Mutating an antibody Fv against PaREP2b

The target was PaREP2b, a protein from the archaeon Pyrobaculum, and the sequence used may be a single domain of it. Its site combined helices and loops, with a hydrophobic patch and several charged side chains.

Target sequence: MSVIDPRDKHRFGEDATSLIYSHASATAKKHGVELVVESDYLRINGFEARRRDGVIEVDGITAEIDDEQWEAFITLALNHFVNTQQPPRGEALRQILFAIGATPRE

Starting Fv: VH: QVQLVQSGAEVKKPGASVKVSCKASGYTFTNAIIHWVRQAPGQGLEWMGYITPLIGLPKYNEKFKGKATMTSDTSASTAYMELSSLRSDDTAVYYCARQPQGETAFDYWGQGTTVTVSS VL: DIVMTQSPSTLSASVGDRVTITCKASQSIDSYLAWYQQKPGKAPKLLISDASTLQSGVPSRFSGSGSGTEFTLTISSLQPDDFATYFCQQTYRTTRTFGQGTKLEIK

All structures and binding effects here were predicted by computation, and none was measured. Residues are numbered sequentially along each chain, not by an antibody scheme.

In the starting model, VH CDR-H2 lay against target Leu76, Ala99, Ile100 and Gly101, with polar links to Asp66 and Gln69. VH CDR-H3 reached target Glu91 and Phe98, while VL CDR-L3 met target Glu64 and Arg105. Each design was made from the running best, initially this Fv, and compared with it.

Our calculations indicated that VL Arg93→Gly strongly disfavored complex formation. This CDR-L3 arginine had rested against target Glu64 and formed a salt bridge with it, despite the like charge of target Arg105 nearby. With glycine, the Fv could not be placed reliably. Losing the bridge and loosening the loop may both have contributed.

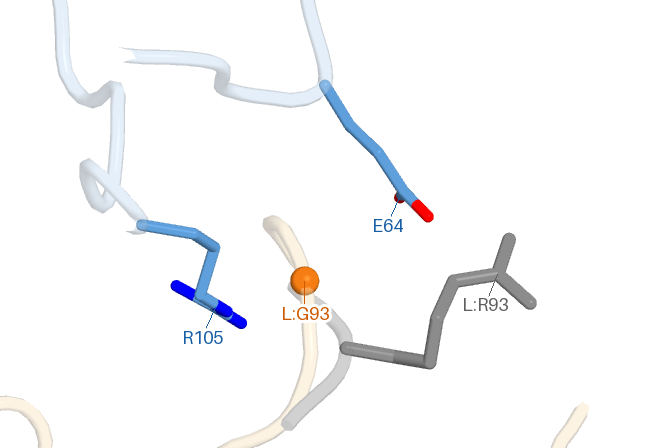
VL Arg93→Gly beside target Glu64 and Arg105, with the old side chain gray, the new one orange and target residues blue. Each close-up shows one of several predicted models, with close polar atoms joined by dashes; only those that persist from model to model count as bonds in the text.

The modelled interface after VL Arg93→Glu was plausibly less stable. Glutamate lost the bridge to target Glu64 and only grazed Arg105, although VH Ile55 gained contact with target Pro6. Pairing with Glu64 apparently mattered more than relieving repulsion from Arg105.

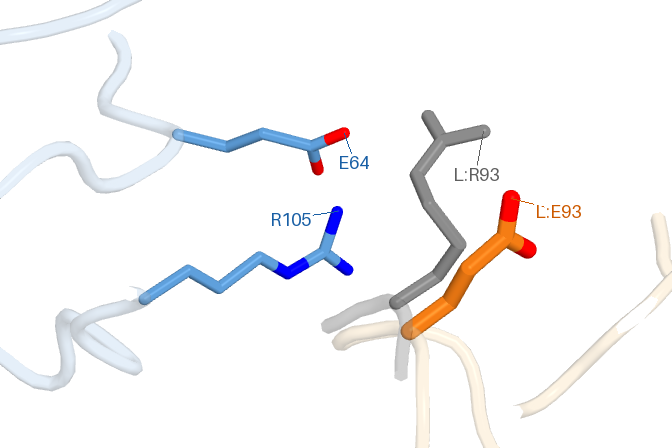
VL Arg93→Glu beside target Glu64 and Arg105.

The binder bearing VH Ile55→Gln was predicted to underperform the running best by a wide margin. This CDR-H2 isoleucine had nestled against target Leu76, Ala99 and Ile100, and the mutant had no dependable binding arrangement. An amide probably suited that patch poorly, since burying a polar group is costly without hydrogen-bond partners.

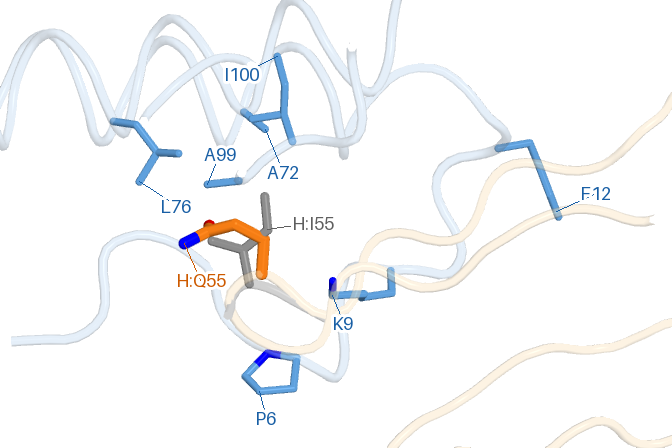
VH Ile55→Gln among target Pro6, Leu76, Ala99 and Ile100.

VH Ile55→Phe was evaluated for its effect on binding, and the prediction was strongly unfavorable. Phenylalanine kept the position hydrophobic, yet no convincing complex emerged. Its rigid ring may have been too large for the space beside target Leu76 and Ile100.

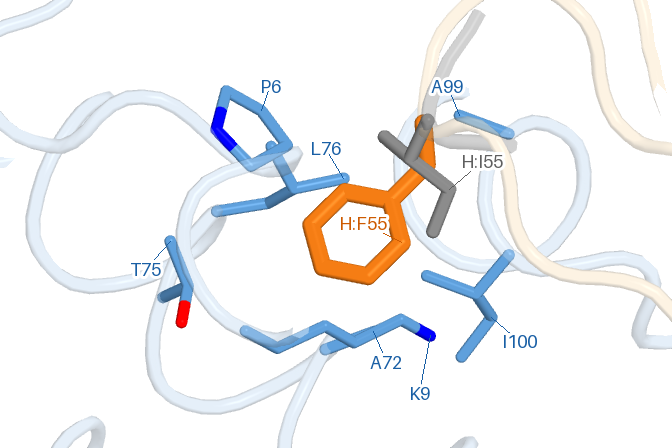
VH Ile55→Phe among target Ala72, Leu76, Ala99 and Ile100.

Our calculations indicated that VH Tyr50→Val greatly disfavored complex formation. This CDR-H2 tyrosine had hydrogen-bonded to target Gln69 and the Gly101 backbone while lying against that glycine. The mutant's placement was uncertain, but valine has neither the reach nor the hydroxyl to reproduce those interactions, which probably explained the loss.

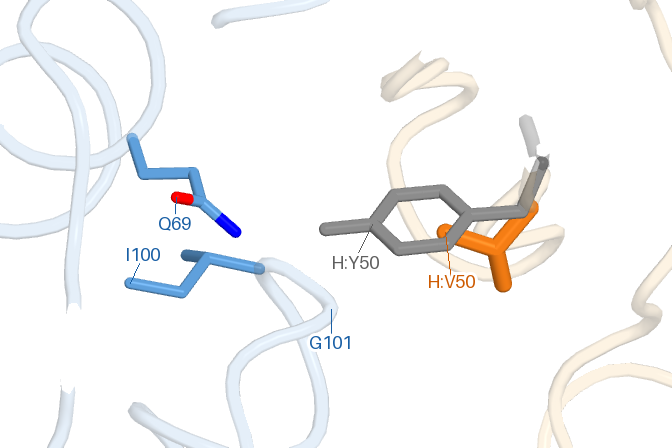
VH Tyr50→Val near target Gln69, Ile100 and Gly101.

The computed interface after VH Ile55→His was plausibly far less stable. Again there was no trustworthy complex to inspect. Histidine combines polarity with a flat ring, so it may have matched the target's hydrophobic patch in neither chemistry nor shape.

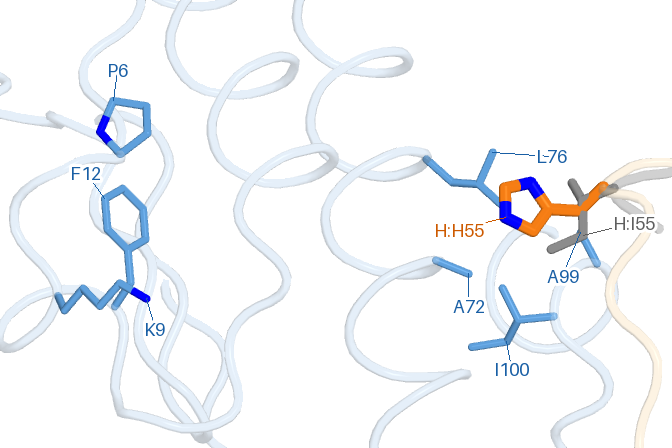
VH Ile55→His among target Pro6, Leu76, Ala99 and Ile100.

The binder bearing VH Gly102→Arg outperformed the running best in the predictions, and the mutation was carried forward. This CDR-H3 glycine had only brushed target Phe98, whereas arginine formed a salt bridge with target Glu91. VH Gln99 also settled against Phe98, while VH Ile55 lost contact with target Ala99. The gain likely came from giving a nearly idle position the length and charge to reach an acidic partner.

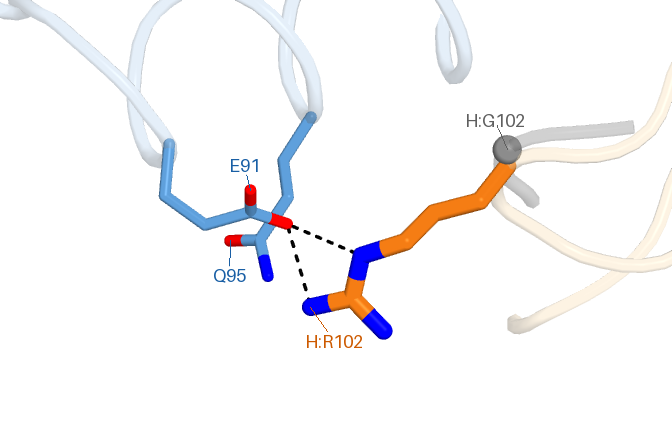
VH Gly102→Arg near target Glu91 and Gln95.

VH Leu54→Gln was evaluated next, and the computed call on binding was favorable, making this design the running best. The CDR-H2 leucine had by then been only skimming target Arg7 and Ala99. Glutamine sat against Ala99, and VH Ile55 regained its own contact there, though VH Gln99 left target Phe98. No new hydrogen bond appeared, so better seating of the loop was one possible explanation.

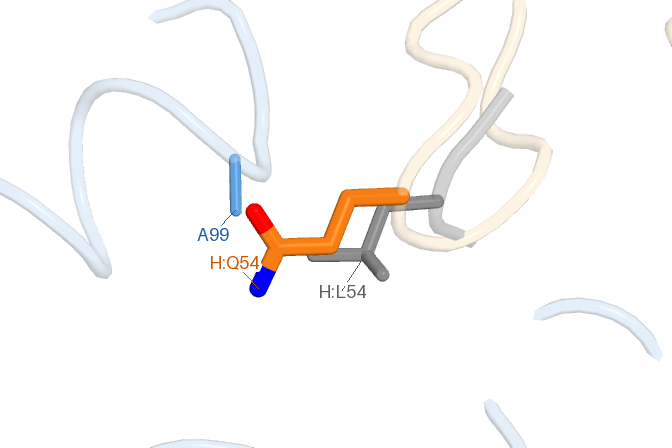
VH Leu54→Gln beside target Ala99.

Our calculations indicated that VL Tyr92→Gln was roughly neutral toward complex formation, and it was not kept. This CDR-L3 position lost its packing against target Arg105 but retained its backbone hydrogen bond to it, and the VL Thr91 backbone added another. Backbone bonds can survive a change of side chain, which may explain the tolerance.

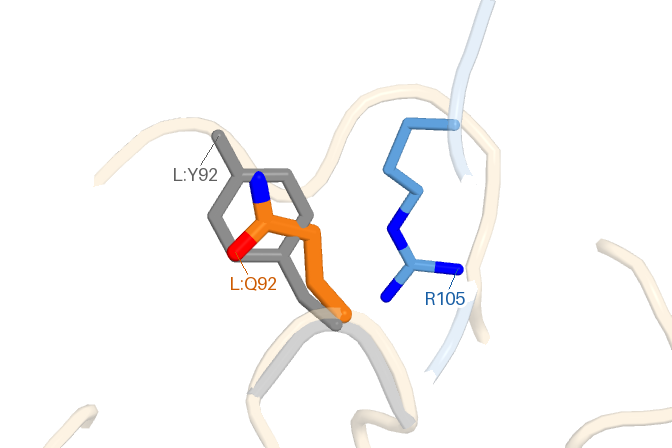
VL Tyr92→Gln beside target Arg105.

The modelled interface after VH Gln101→Glu was plausibly as stable as before, and the running best stood. Both residues leaned on target Phe98 from CDR-H3, and the glutamine's original hydrogen bond to target Glu91 was already absent. The two side chains are nearly identical in shape, which seemed to count for more here than charge.

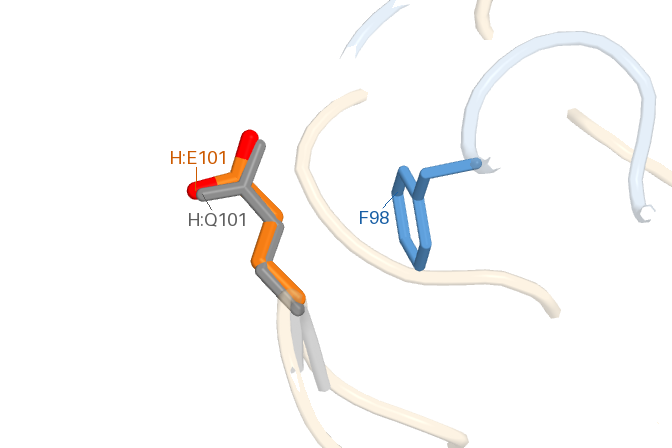
VH Gln101→Glu beside target Phe98.

The binder bearing VH Pro58→Tyr was predicted to underperform the running best. The CDR-H2 proline had made only glancing contact with target Glu68, while tyrosine packed against target His10. The contacts did not explain the decline, though proline restricts the backbone and may have helped hold the loop in shape.

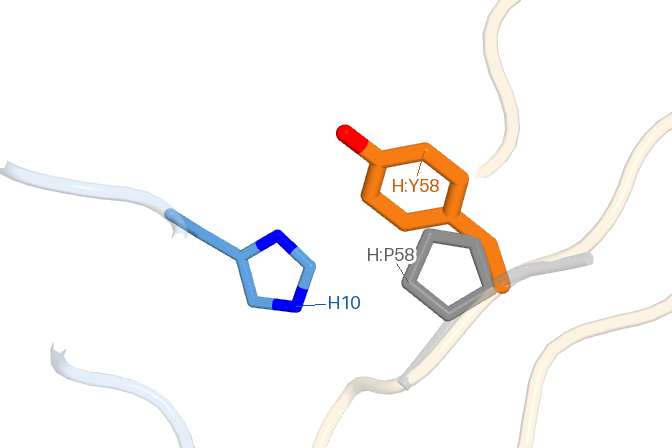
VH Pro58→Tyr near target His10.

VH Ile55→Val was assessed for its effect on binding, and the prediction was favorable, so it joined the running best. Valine, shorter by a carbon, retained contact with target Pro6, Ala99 and Ile100 but gave up Leu76. VH Leu57 shifted from target Ile100 to Glu68, VH Gln99 returned to target Phe98, and VH Thr52 lost its packing and hydrogen bond with target Ala99. A smaller side chain that was still branched and hydrophobic may have let the surrounding interface settle more comfortably.

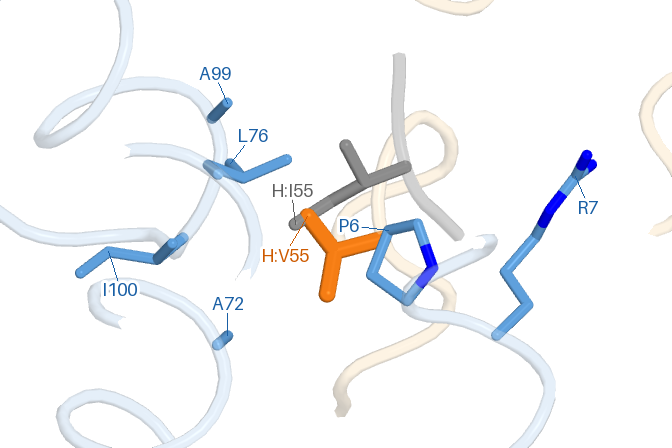
VH Ile55→Val among target Pro6, Leu76, Ala99 and Ile100.

Our calculations indicated that VH Arg102→Phe strongly disfavored complex formation. The salt bridge to target Glu91 gave way to packing against target Glu91, Arg94, Gln95 and Phe98. Elsewhere, VL Thr94 regained hydrogen bonds to target Glu64, and VL Tyr32 lost contact with target Arg105. Broader contact with this largely polar surface apparently could not replace the charge pair.

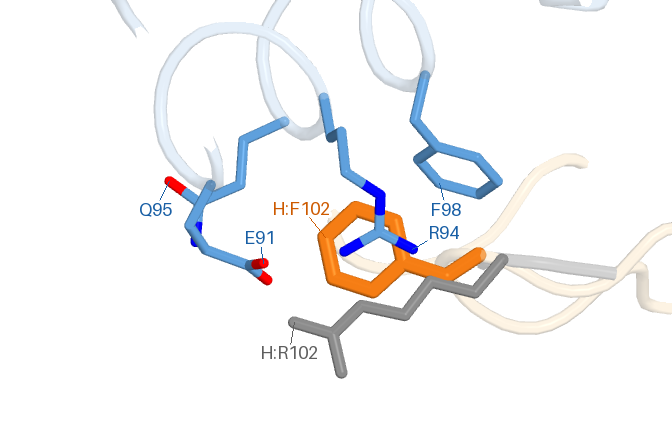
VH Arg102→Phe among target Glu91, Arg94, Gln95 and Phe98.

The predicted interface after VH Val55→Tyr was plausibly much less stable. Tyrosine touched target Pro6, Arg7, Ala72 and Leu76, and its backbone hydrogen-bonded to Arg7, but it left Ala99 and Ile100. VH Thr52 returned to target Ala99 and VH Ile33 met target Gly101, while VH Gln99 lost target Phe98. As with the other rings tried here, bulk probably kept the residue from sitting where a compact one could.

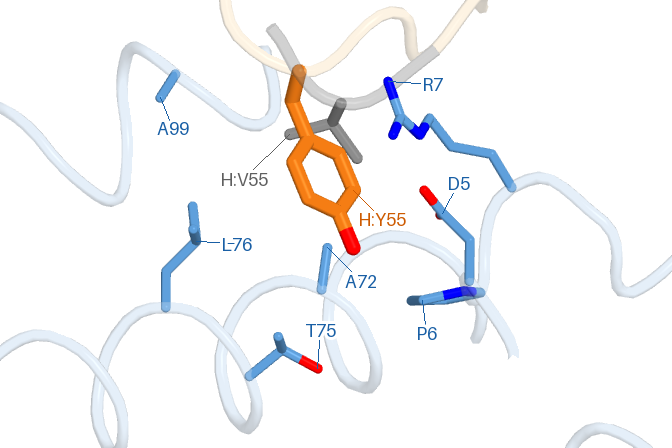
VH Val55→Tyr among target Pro6, Arg7, Ala72, Leu76 and Ala99.

The binder bearing VH Lys59→Arg performed like the running best in the calculations, and lysine was retained. Either residue bridged from CDR-H2 to target Asp66. Arginine added contact with target Gln69, and VH Val55 reached target Ala72, but VH Tyr50 lost its hydrogen bond to Gln69. With the charge preserved, these exchanges may have cancelled out.

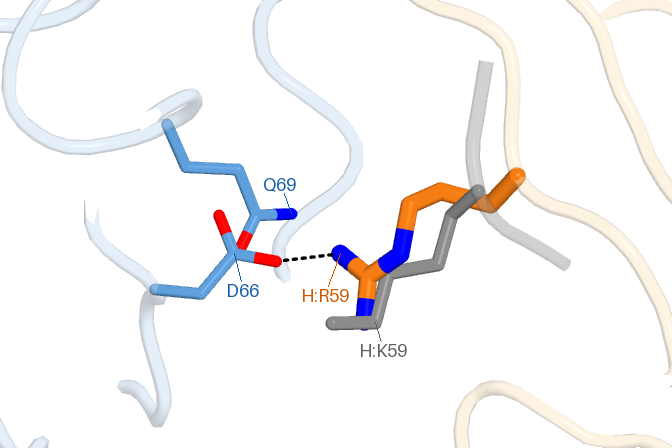
VH Lys59→Arg near target Asp66 and Gln69.

VH Arg102→His was evaluated for its effect on binding, and the computed call was unfavorable. Histidine replaced the salt bridge to target Glu91 with a hydrogen bond, and VL Thr94 again bonded to target Glu64. The setback was smaller than with phenylalanine, suggesting that a polar, mostly uncharged partner satisfied Glu91 only in part.

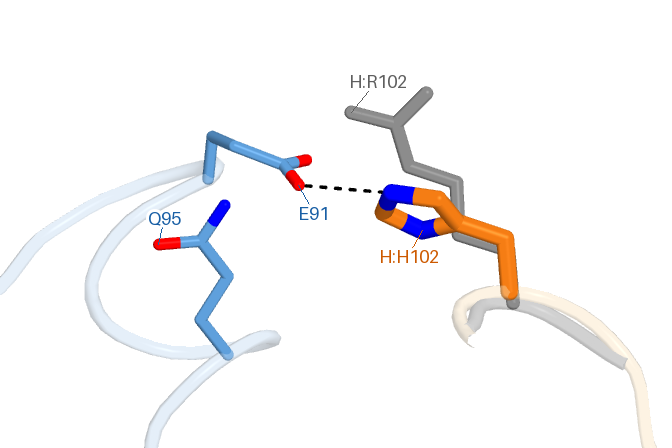
VH Arg102→His near target Glu91 and Gln95.

Our calculations indicated that VH Tyr50→Ala heavily disfavored complex formation. Alanine made no lasting contact with the target, forfeiting the hydrogen bonds to Gln69 and the Gly101 backbone along with the packing. Together with the valine result, this suggested that small nonpolar residues could not do the tyrosine's job, although neither mutation separated the ring's role from the hydroxyl's.

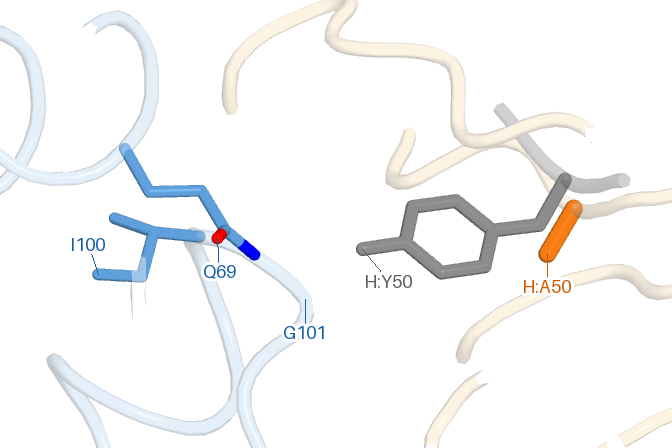
VH Tyr50→Ala near target Gln69, Ile100 and Gly101.

The modelled interface after VL Thr94→Gln was plausibly more stable, and the mutation was kept. This CDR-L3 threonine had bonded to target Glu64 at the start but had no persistent contact in the running best. Glutamine hydrogen-bonded to the target's Glu64 backbone and Gln69, and lay against target Gly101 and Ala102. Its longer side chain, ending in an amide that can both donate and accept hydrogen bonds, probably spanned a gap that threonine could not.

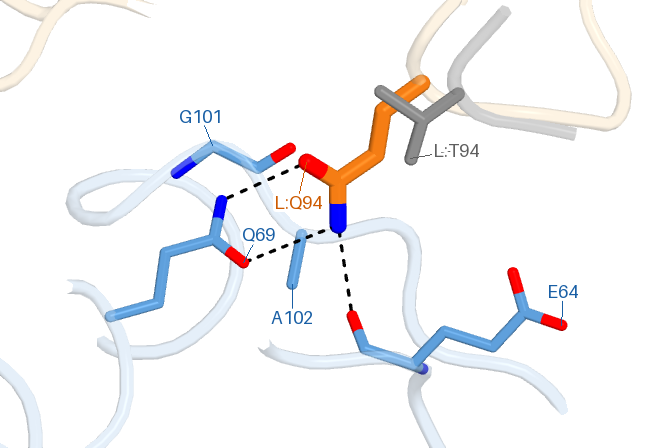
VL Thr94→Gln among target Glu64, Gln69, Gly101 and Ala102.

The best design overall carried VH Leu54→Gln + VH Ile55→Val + VH Gly102→Arg + VL Thr94→Gln, and it was predicted to be a far better binder than the starting Fv.

Final Fv: VH: QVQLVQSGAEVKKPGASVKVSCKASGYTFTNAIIHWVRQAPGQGLEWMGYITPQVGLPKYNEKFKGKATMTSDTSASTAYMELSSLRSDDTAVYYCARQPQRETAFDYWGQGTTVTVSS VL: DIVMTQSPSTLSASVGDRVTITCKASQSIDSYLAWYQQKPGKAPKLLISDASTLQSGVPSRFSGSGSGTEFTLTISSLQPDDFATYFCQQTYRQTRTFGQGTKLEIK

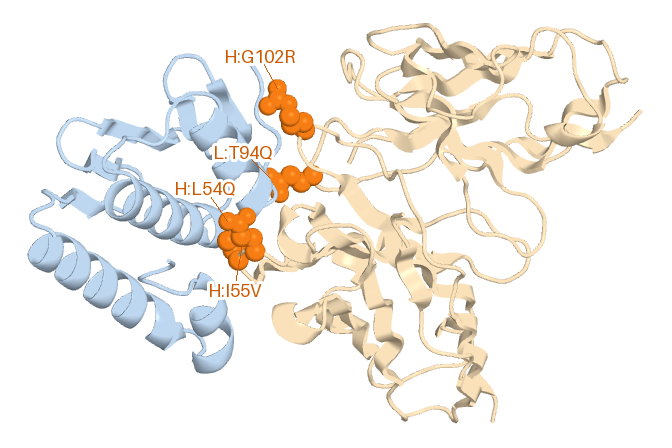
The whole final complex, with the target pale blue, the binder pale orange and the side chains that differ from the start as orange spheres.

Against PaREP2b, the predictions favored a compact, branched hydrophobic residue at VH 55, with valine ahead of isoleucine. In the final model it touched target Pro6, Leu76 and Ile100. They also favored side chains long enough to hydrogen-bond around target Gln69 and cover Gly101, namely tyrosine at VH 50 and glutamine at VL 94. Glutamine was preferred to leucine at VH 54, beside target Ala99, while VH Ile33, Gln99 and Gln101 covered target Phe98.

The target's acidic residues were best met, in these models, by positive partners: arginine at VH 102 for Glu91, arginine at VL 93 for Glu64, and lysine or arginine at VH 59 for Asp66. Glutamine at VL 92 and glutamate at VH 101 were tolerated without benefit. The predictions argued against rings or polar groups at VH 55, small residues at VH 50, tyrosine in place of VH Pro58, and giving up the salt bridges at VH 102 or VL 93, even when the replacement touched more of the target.